Student: The target is an excisionase family DNA binding protein from Lachnospiraceae, and the binder is an antibody Fv.
Target sequence: MKTVVNETIKKEVSNSALTMTMDDFIGYIGAGKHTANKIVEQAKAKIYIGRRVLINMEKVKDYLNDISE
Starting binder, heavy then light chain, each numbered straight along the chain shown: VH: EVQLVESGGGLVQPGGSLRLSCVASGLTLENSAMSWVRQAPGKGLEWVSAIIVQIDLIYYSDSVKGRFTISRDSSMNTLYLQMDSLRVEDTAVYFCARNPRRPSSSSSSSRKISGYWGQGTLVTVSS VL: QSVVTQPPSVSAAPGQKVTISCSGGSFINPLYTVSWYQQLPGTAPKLLIYDNNRPSSGIPDRFSGSKSGTSATLDITGLQTGDEADYYCGTYDIIILKSVFGGGTKLTVL

The two are predicted to dock like this:
Amino acid sequence: MKTVVNETIKKEVSNSALTMTMDDFIGYIGAGKHTANKIVEQAKAKIYIGRRVLINMEKVKDYLNDISE
Amino acid sequence: EVQLVESGGGLVQPGGSLRLSCVASGLTLENSAMSWVRQAPGKGLEWVSAIIVQIDLIYYSDSVKGRFTISRDSSMNTLYLQMDSLRVEDTAVYFCARNPRRPSSSSSSSRKISGYWGQGTLVTVSS
Amino acid sequence: QSVVTQPPSVSAAPGQKVTISCSGGSFINPLYTVSWYQQLPGTAPKLLIYDNNRPSSGIPDRFSGSKSGTSATLDITGLQTGDEADYYCGTYDIIILKSVFGGGTKLTVL
């Protein structure tokens, strides 16, 4: 159970051209922390790896596409 | 049947101001990502500004940052570009464009996915 | 950020195929997608291809796009005299709102 879950989480992170930290995401989109947090939360884009949090950029992209019709 | 109609262009002296309008029909501006793109006479396309309207996520090119302001009036389905401190190098046809949407598994309408461009409005900055 | 480069002109005869290239260092990043635009003389640009290889509404199959490494291409087959236009590539995506256009390629149909 733990090994399978860890490998799935590592697999998602290893597609890391599509993930970034919250600080990197804030810099990437050029928005304030409040706006960046709101986008990430609405997109349900957080990936938890132990105490670390990464942002799934595919989920961010899907969310932004969805609110653009 | 989507239309974007720009207006507000004209002749202005350096240091002057103009406000461009882009009236949209056949799409809901509030649910769109929109851009302003310009083309100087005989030159290529240059991106100016963009907005994801629903969340007011706004970007400007370095060449206009601090001088131009993108905004909208959702009740009038209209996008604006306020241009202040105009320079001769701002002379161009200004296009309003709807950014294309990446398809998702839940979307089957190619019309809603496509990008659209208006016909442009000419801004001439000349002394 | 990075420069997007296109050849200034290409030409081919009616009925033939032409390939218009576009290069940019940022294209390696999968978050950067490429779009292609046609601008007929005296008209506004028209979107041909977005998200690297997806045709816009109403675009015939003879227009196709691809992206690999730092390079992208627009292929036009069965050339017609009406295809004579300027063609632009550029980055365009919902996340990367800051677009960068190539300098454009003039297609002449001989």

Tutor: Everything here, structures and outcomes alike, is computed at the binding interface, not measured.

Student: Round one swaps heavy Ser32 to Tyr, heavy Ile52 to Tyr and light Ile94 to Val. Any binding benefit?

Tutor: Yes, a predicted benefit, and all three carry forward. Heavy Ser32 only grazed the target's Ser68; Tyr32 rests against Glu69. Heavy Ile52 sat on Leu64 and Ile67, while Tyr52 covers Leu64 and Ser68. Light Val94 keeps Lys61 but gives up Leu64. The larger aromatic surface on the heavy chain may help, though the three swaps aren't separated.

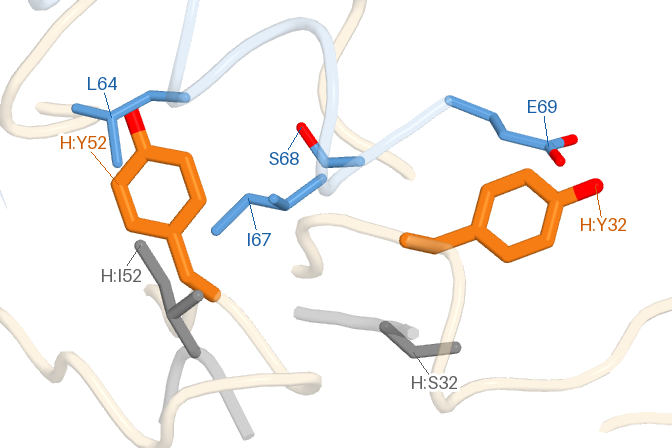
Heavy Ile52 to Tyr and Ser32 to Tyr near the target's Leu64, Ile67, Ser68 and Glu69, with the old side chains gray, the new ones orange and the target blue. Dashes in these pictures mark polar contacts in a single prediction; the discussion ignores those that don't recur across predictions.

Student: Next, heavy Ile55 to Asn with heavy Arg98 to Lys. Is the predicted binding higher or lower?

Tutor: Far lower, so neither is kept. Ile55 lies against the target's Ile67, and the side chain of Arg98 hydrogen-bonds to the backbone of Glu69. With the swaps, the model settles on no reliable pose, so the new contacts can't be read. Putting polar Asn beside greasy Ile67 is a plausible part of the problem.

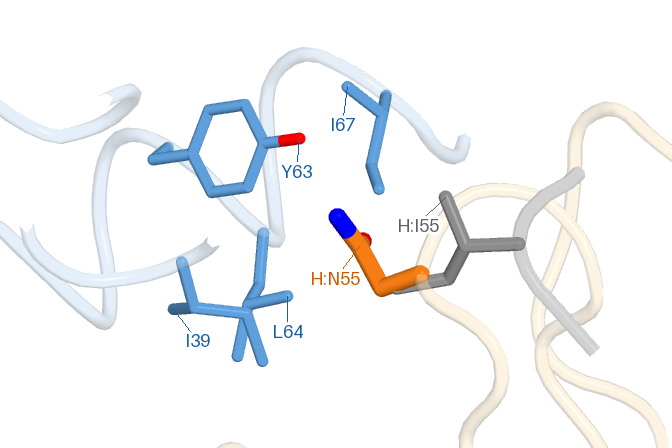
Heavy Ile55 to Asn, laid onto the earlier design's pose, near the target's Ile39, Tyr63, Leu64 and Ile67.

Student: Round three: heavy Ile55 to Tyr, heavy Arg101 to Phe and light Ile95 to Phe. Is binding lost?

Tutor: Yes, the predicted decline is large, and the best design so far stands. Ile55 touches Ile67, Arg101 covers the target's Asn65 and Glu69, and light Ile95 sits among Tyr28, Val60, Lys61 and Leu64. Again no trustworthy pose emerges. Losing the positive charge of Arg101 next to Glu69 may contribute, but the swaps can't be told apart.

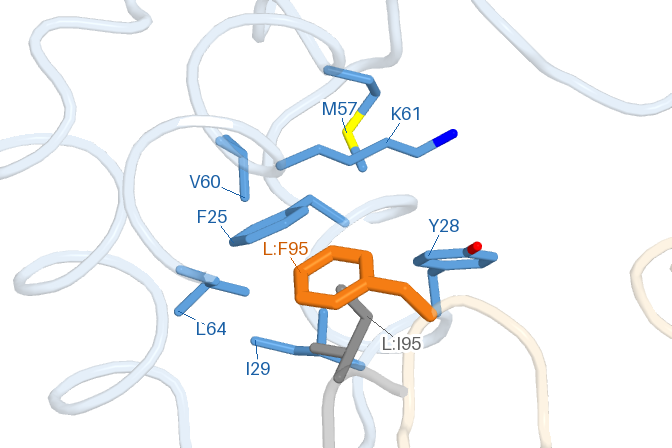
Light Ile95 to Phe among the target's Phe25, Tyr28, Ile29, Met57, Val60, Lys61 and Leu64.

Student: Heavy Ala33 to Leu, Ser105 to Pro and Ser106 to Ala come together next. Tighter or looser?

Tutor: Much looser, by prediction, so all three are dropped. Beforehand they make only marginal contact: Ala33 with the target's Ser68, Ser105 with Lys61 and Asp62, and Ser106 with Asp62. The variant has no dependable pose. So little contact doesn't explain so large a loss; rigid Pro may disturb the loop's shape.

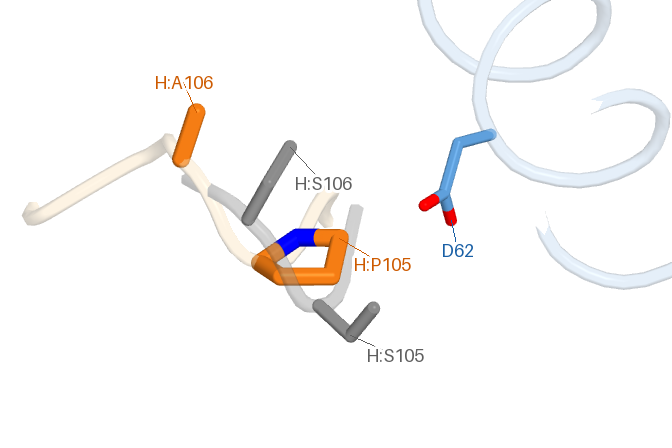
Heavy Ser105 to Pro and Ser106 to Ala near the target's Asp62.

Student: Would light Leu31 to Ile plus light Ile96 to Ser tighten or loosen the grip on the target?

Tutor: Loosen it badly, the model predicts; neither is adopted. Leu31 sits on the target's Leu18, and Ile96 on Tyr28 and Ile29. The variant's pose is too uncertain to read. Small, polar Ser offers less greasy surface to Tyr28 and Ile29, which may matter, but Leu31 changed too.

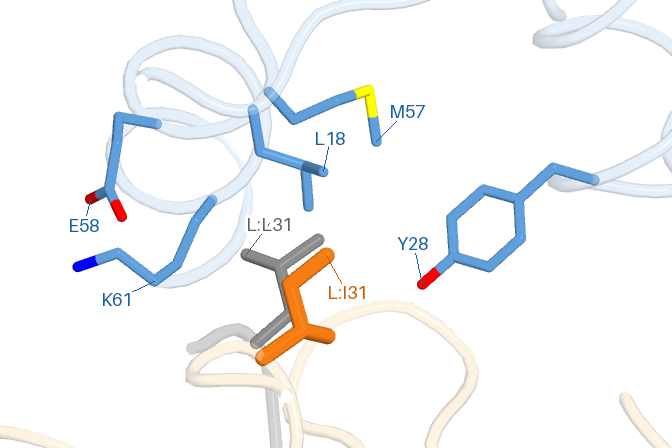
Light Leu31 to Ile, laid onto the earlier design's pose, near the target's Leu18, Tyr28, Met57, Glu58 and Lys61.

Student: Round six takes heavy Tyr52 to Trp and light Pro30 to Leu. An upgrade or a downgrade?

Tutor: A predicted downgrade, so Tyr52 and Pro30 stay. Yet Trp52 still covers the target's Leu64 and Ser68, Leu30 gains Leu18, and light Leu31 reaches Tyr28. On paper nothing important is lost, so the contacts don't explain the result.

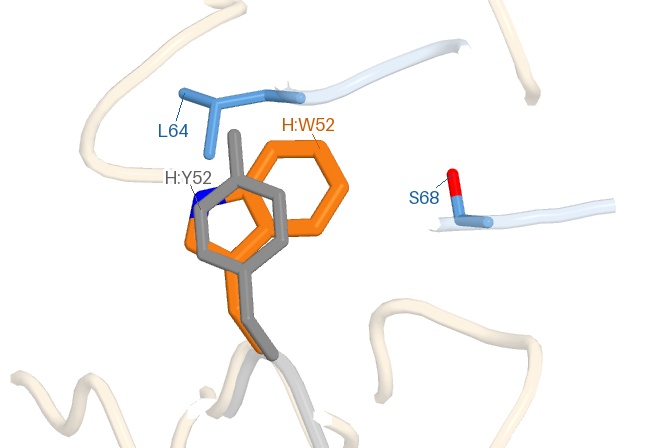
Heavy Tyr52 to Trp near the target's Leu64 and Ser68.

Student: Now heavy Ile58 to Ala and light Tyr32 to Phe. Any binding benefit?

Tutor: Yes, a large predicted one, and both carry forward. Neither residue has lasting contact with the target, before or after. The one listed gain is light Ile95 reaching the target's Met57. That seems too small to account for the jump; any effect may run through the binder's own packing, which the contacts don't show.

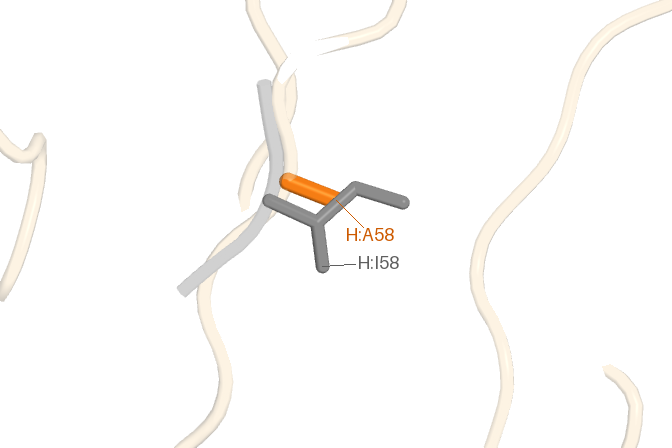
Heavy Ile58 to Ala, with no target residue close enough to be drawn.

Student: To that design, add heavy Pro103 to Ser, heavy Ser104 to Thr and light Tyr92 to Gln. Is predicted binding higher or lower?

Tutor: Higher, and all three are kept. The swapped residues themselves make fleeting contact at most: Ser103 skims the target's Lys61 and Asn65, while Thr104 loses its slight touch on Asp62 and Asn65. The visible change is at heavy Arg102, whose side chain now hydrogen-bonds to Ser68 and to the backbone of Leu64, and no longer crowds the like-charged Lys61. Easing that repulsion may help.

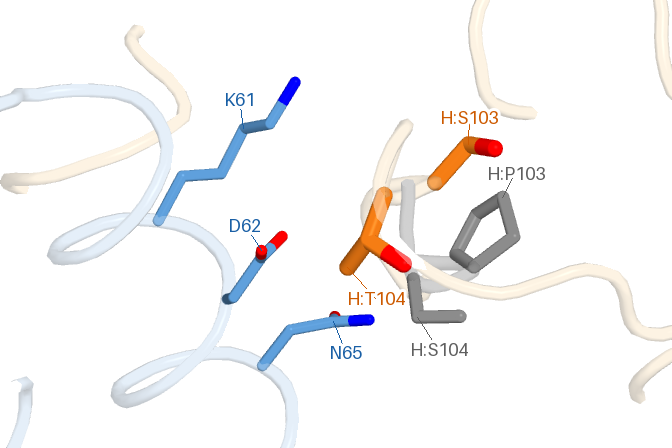
Heavy Ser104 to Thr and Pro103 to Ser near the target's Lys61, Asp62 and Asn65.

Student: Round nine changes heavy Tyr59 to Ser, Arg98 to Tyr and Arg111 to Thr. Is binding lost?

Tutor: Yes, it is predicted to decline, and the swaps are dropped. Tyr59 both touches the target's Ile29 and hydrogen-bonds to its backbone; Ser59 does neither, probably because it is too short. Tyr98 loses the bond to the backbone of Glu69. Arg111 has no contact either way. New hydrogen bonds from heavy Gln54 to the backbone of Ile67 and from Arg101 to Asn65 don't make up for it.

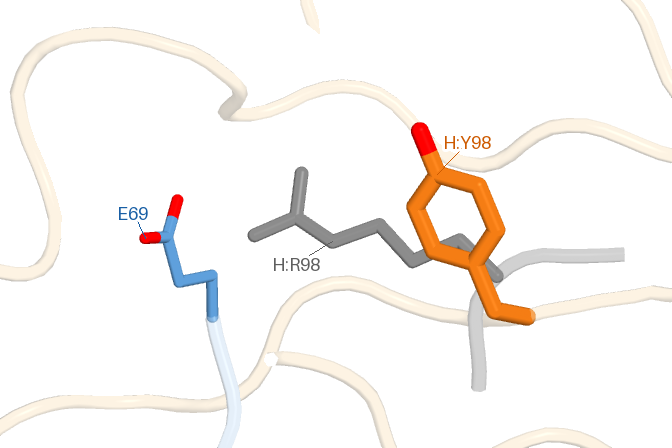
Heavy Arg98 to Tyr near the target's Glu69.

Student: Heavy Asn31 to Val, heavy Arg98 to Leu and light Ile95 to Val: tighter or looser?

Tutor: Far looser in the predictions, so none is kept. Val31 keeps the backbone-to-backbone hydrogen bond with the target's Glu69, as a backbone contact can. Leu98, with no polar group to offer, loses its bond to Glu69's backbone. Light Val95, a little smaller than Ile, lets go of Val60 and Lys61.

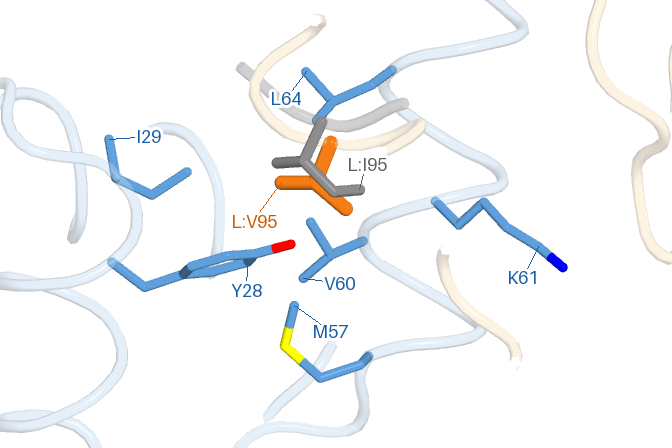
Light Ile95 to Val among the target's Tyr28, Ile29, Met57, Val60, Lys61 and Leu64.

Student: Would heavy Arg101 to Tyr with light Asp93 to Tyr tighten or loosen the grip?

Tutor: Loosen it greatly, by prediction; both are rejected. Tyr101 trades the target's Glu69 for Leu64 and Asn65. Light Asp93 hydrogen-bonds to Tyr28, and Tyr93 touches nothing steadily. The whole pose shifts as well, so the loss can't be pinned on one contact, though removing Arg101's charge beside Glu69 could play a part.

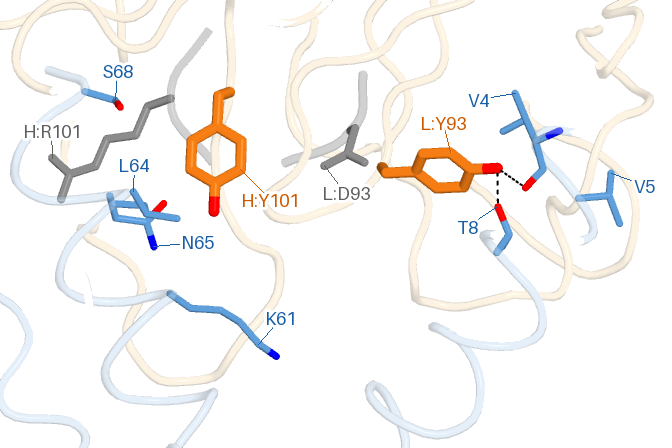
Light Asp93 to Tyr and heavy Arg101 to Tyr near the target's Val4, Val5, Thr8, Lys61, Leu64, Asn65 and Ser68.

Student: Heavy Ala33 to Ser and Ser106 to His come next. Upgrade or downgrade?

Tutor: Neither; a sideways move in the predictions, and the best design so far is unchanged. Residue 33 still just brushes the target's Ser68, and residue 106 still has no steady contact. Arg102 loses its hydrogen bonds to Leu64's backbone and Ser68, while Arg101 gains ones to Asn65 and Ser68. That exchange between arginines may be why little changes.

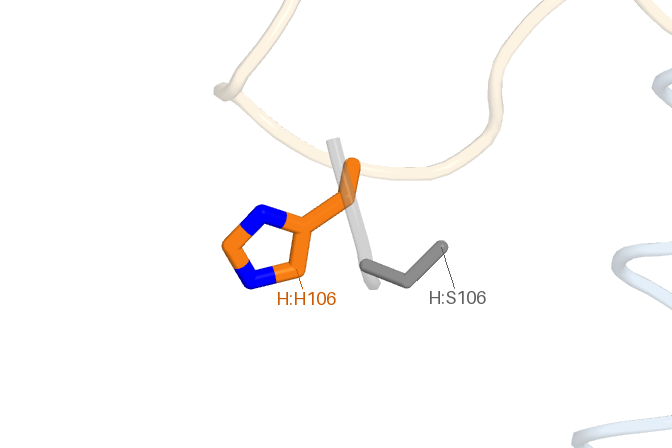
Heavy Ser106 to His, with the old binder laid onto the new pose and no target residue close enough to be drawn.

Student: Any binding benefit from heavy Ser105 to Arg with light Ile95 to Leu?

Tutor: None; the pair is a predicted liability and isn't kept. Arg105 comes only loosely near the target's acidic Glu58 and Asp62. Light Leu95 loses Met57 and Leu64, Asp93 loses its packing on Tyr28, and Arg102 its bond to Leu64's backbone. Leu is as greasy as Ile but shaped differently, which may suit this spot less well.

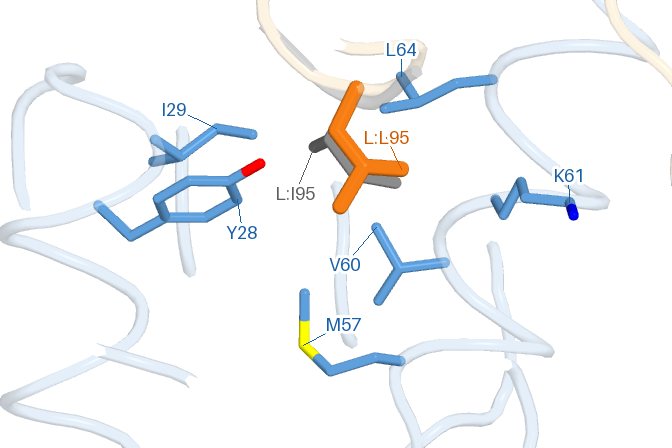
Light Ile95 to Leu among the target's Tyr28, Ile29, Met57, Val60, Lys61 and Leu64.

Student: With heavy Gln54 to Asn, heavy Ser106 to His and light Pro30 to Phe, is binding higher or lower?

Tutor: Lower, by prediction, so all three go. Shorter Asn54 has a weaker hold on the target's Ile67, and Phe30 loses a slight touch on Leu18. His106 does gain Asp62 and a hydrogen bond to Asp66, and Ser105 picks up Glu58 and Asp62. Those additions evidently don't pay for the rest, which includes Arg102's bond to Leu64's backbone.

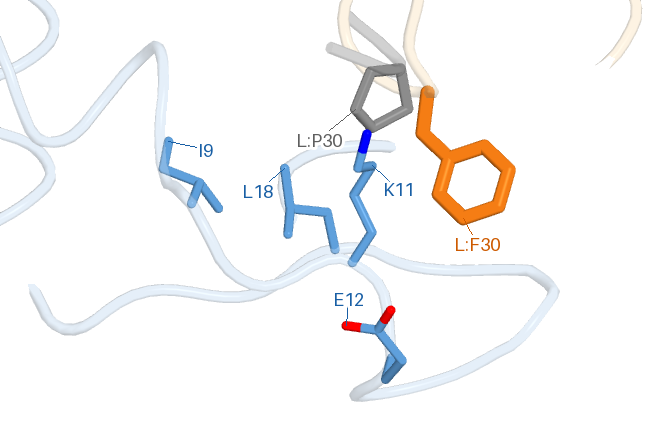
Light Pro30 to Phe near the target's Ile9, Lys11, Glu12 and Leu18.

Student: Is binding lost with heavy Leu57 to Thr, Arg98 to Ile and Ser105 to Arg?

Tutor: Yes, a large predicted decline, and nothing carries forward. Leu57 lightly touches the target's Ala31, Thr35 and Ile39; Thr57 misses Ile39. Arg105 finds no steady partner. Ile98 can't replace Arg98's hydrogen bond to Glu69's backbone, a likely part of the loss.

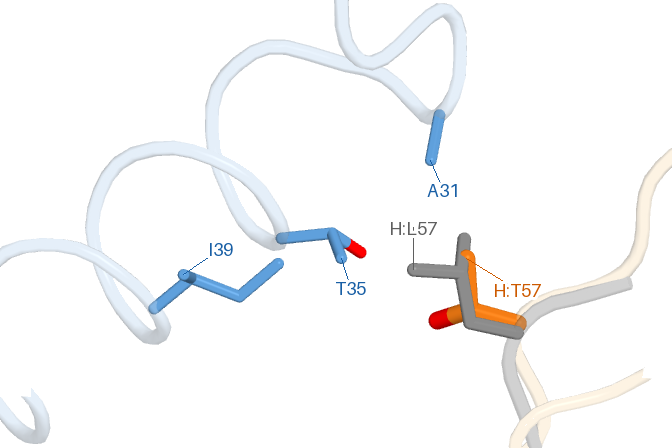
Heavy Leu57 to Thr near the target's Ala31, Thr35 and Ile39.

Student: Heavy Leu57 to Phe, heavy Arg102 to Tyr and light Asp93 to Ile: tighter or looser?

Tutor: Much looser, the model predicts, so they are dropped, even though Phe57 presses more fully on the target's Ile29, Ala31, Thr35 and Ile39. Tyr102 moves to Lys61 and Asn65, giving up Ser68 and Leu64's backbone. Ile93 can't form Asp93's side-chain hydrogen bond to Tyr28. Lost polar contacts may outweigh the added greasy ones.

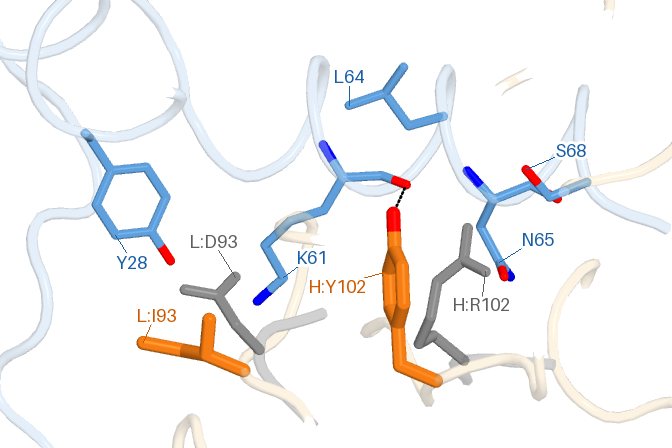
Heavy Arg102 to Tyr and light Asp93 to Ile near the target's Tyr28, Lys61, Leu64, Asn65 and Ser68.

Student: Would heavy Asn31 to Ala, Tyr52 to Ile and Thr104 to Ser tighten or loosen the grip?

Tutor: Loosen it, by prediction, so the three are set aside. Ala31 keeps the backbone bond to the target's Glu69. Ile52 returns to Leu64 and Ile67, losing Ser68. Ser104 gains Asp62 and a hydrogen bond to Asp66. Losing Tyr52's aromatic ring may be the cost, which would fit round one.

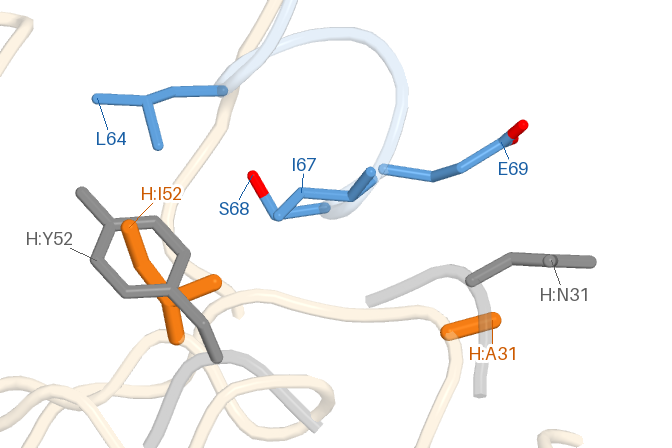
Heavy Tyr52 to Ile and Asn31 to Ala near the target's Leu64, Ile67, Ser68 and Glu69.

Student: And heavy Leu57 to Phe with light Ile95 to Thr, an upgrade or a downgrade?

Tutor: A steep predicted downgrade; neither is kept. The model finds no pose worth reading. Ile95 sits among the target's Tyr28, Met57, Val60, Lys61 and Leu64, where a smaller, more polar Thr probably fills the space less well. Phe57 may share the blame.

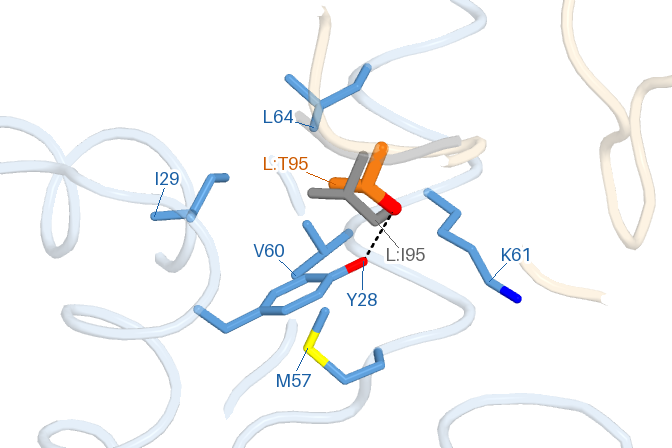
Light Ile95 to Thr among the target's Tyr28, Ile29, Met57, Val60, Lys61 and Leu64.

Student: Which design ends up best overall?

Tutor: The one from round eight, predicted to be far better than the start. It carries heavy Tyr32, Tyr52, Ala58, Ser103 and Thr104, and light Phe32, Gln92 and Val94.
Final binder, heavy then light chain: VH: EVQLVESGGGLVQPGGSLRLSCVASGLTLENYAMSWVRQAPGKGLEWVSAIYVQIDLAYYSDSVKGRFTISRDSSMNTLYLQMDSLRVEDTAVYFCARNPRRSTSSSSSSRKISGYWGQGTLVTVSS VL: QSVVTQPPSVSAAPGQKVTISCSGGSFINPLFTVSWYQQLPGTAPKLLIYDNNRPSSGIPDRFSGSKSGTSATLDITGLQTGDEADYYCGTQDVIILKSVFGGGTKLTVL

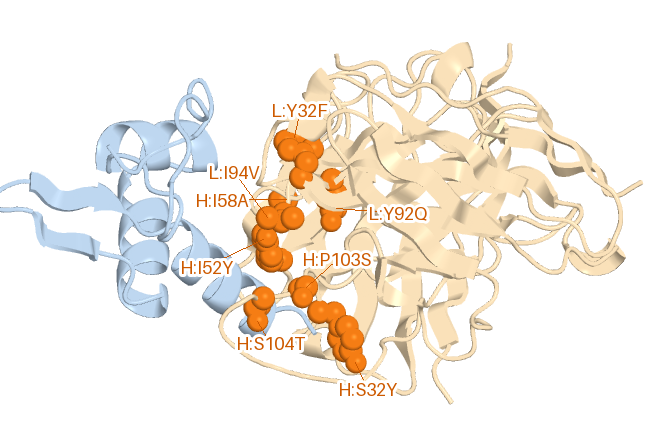
The whole final complex, target pale blue and binder pale orange, with the side chains that differ from the start as orange spheres.

Student: So what does this target want from a binder?

Tutor: The predictions favor a greasy center with polar contacts around it. Light Ile95 is the core, set among Tyr28, Met57, Val60, Lys61 and Leu64; Phe, Val, Leu and Thr all came with losses, so keep Ile. Light Ile96 and heavy Ile55 also look best left greasy, and at 55 even Tyr fared badly.

On the heavy chain, Tyr52 suits Leu64 and Ser68 better than Ile or Trp did, and Tyr59 reaches Ile29. Keep Arg98 for Glu69's backbone: Lys, Tyr, Leu and Ile each came with a decline. Keep Arg101 near Glu69, Arg102 for Ser68 and Leu64's backbone, and light Asp93 for Tyr28.

Avoid trading those charged residues for greasy or aromatic ones, and don't count on extra contacts to Asp62 or Asp66 to rescue a design. Most swaps came in groups, so these are leanings about positions, not proof about single residues. The large gain from heavy Ala58 and light Phe32 also shows that residues away from the target can matter in the predictions.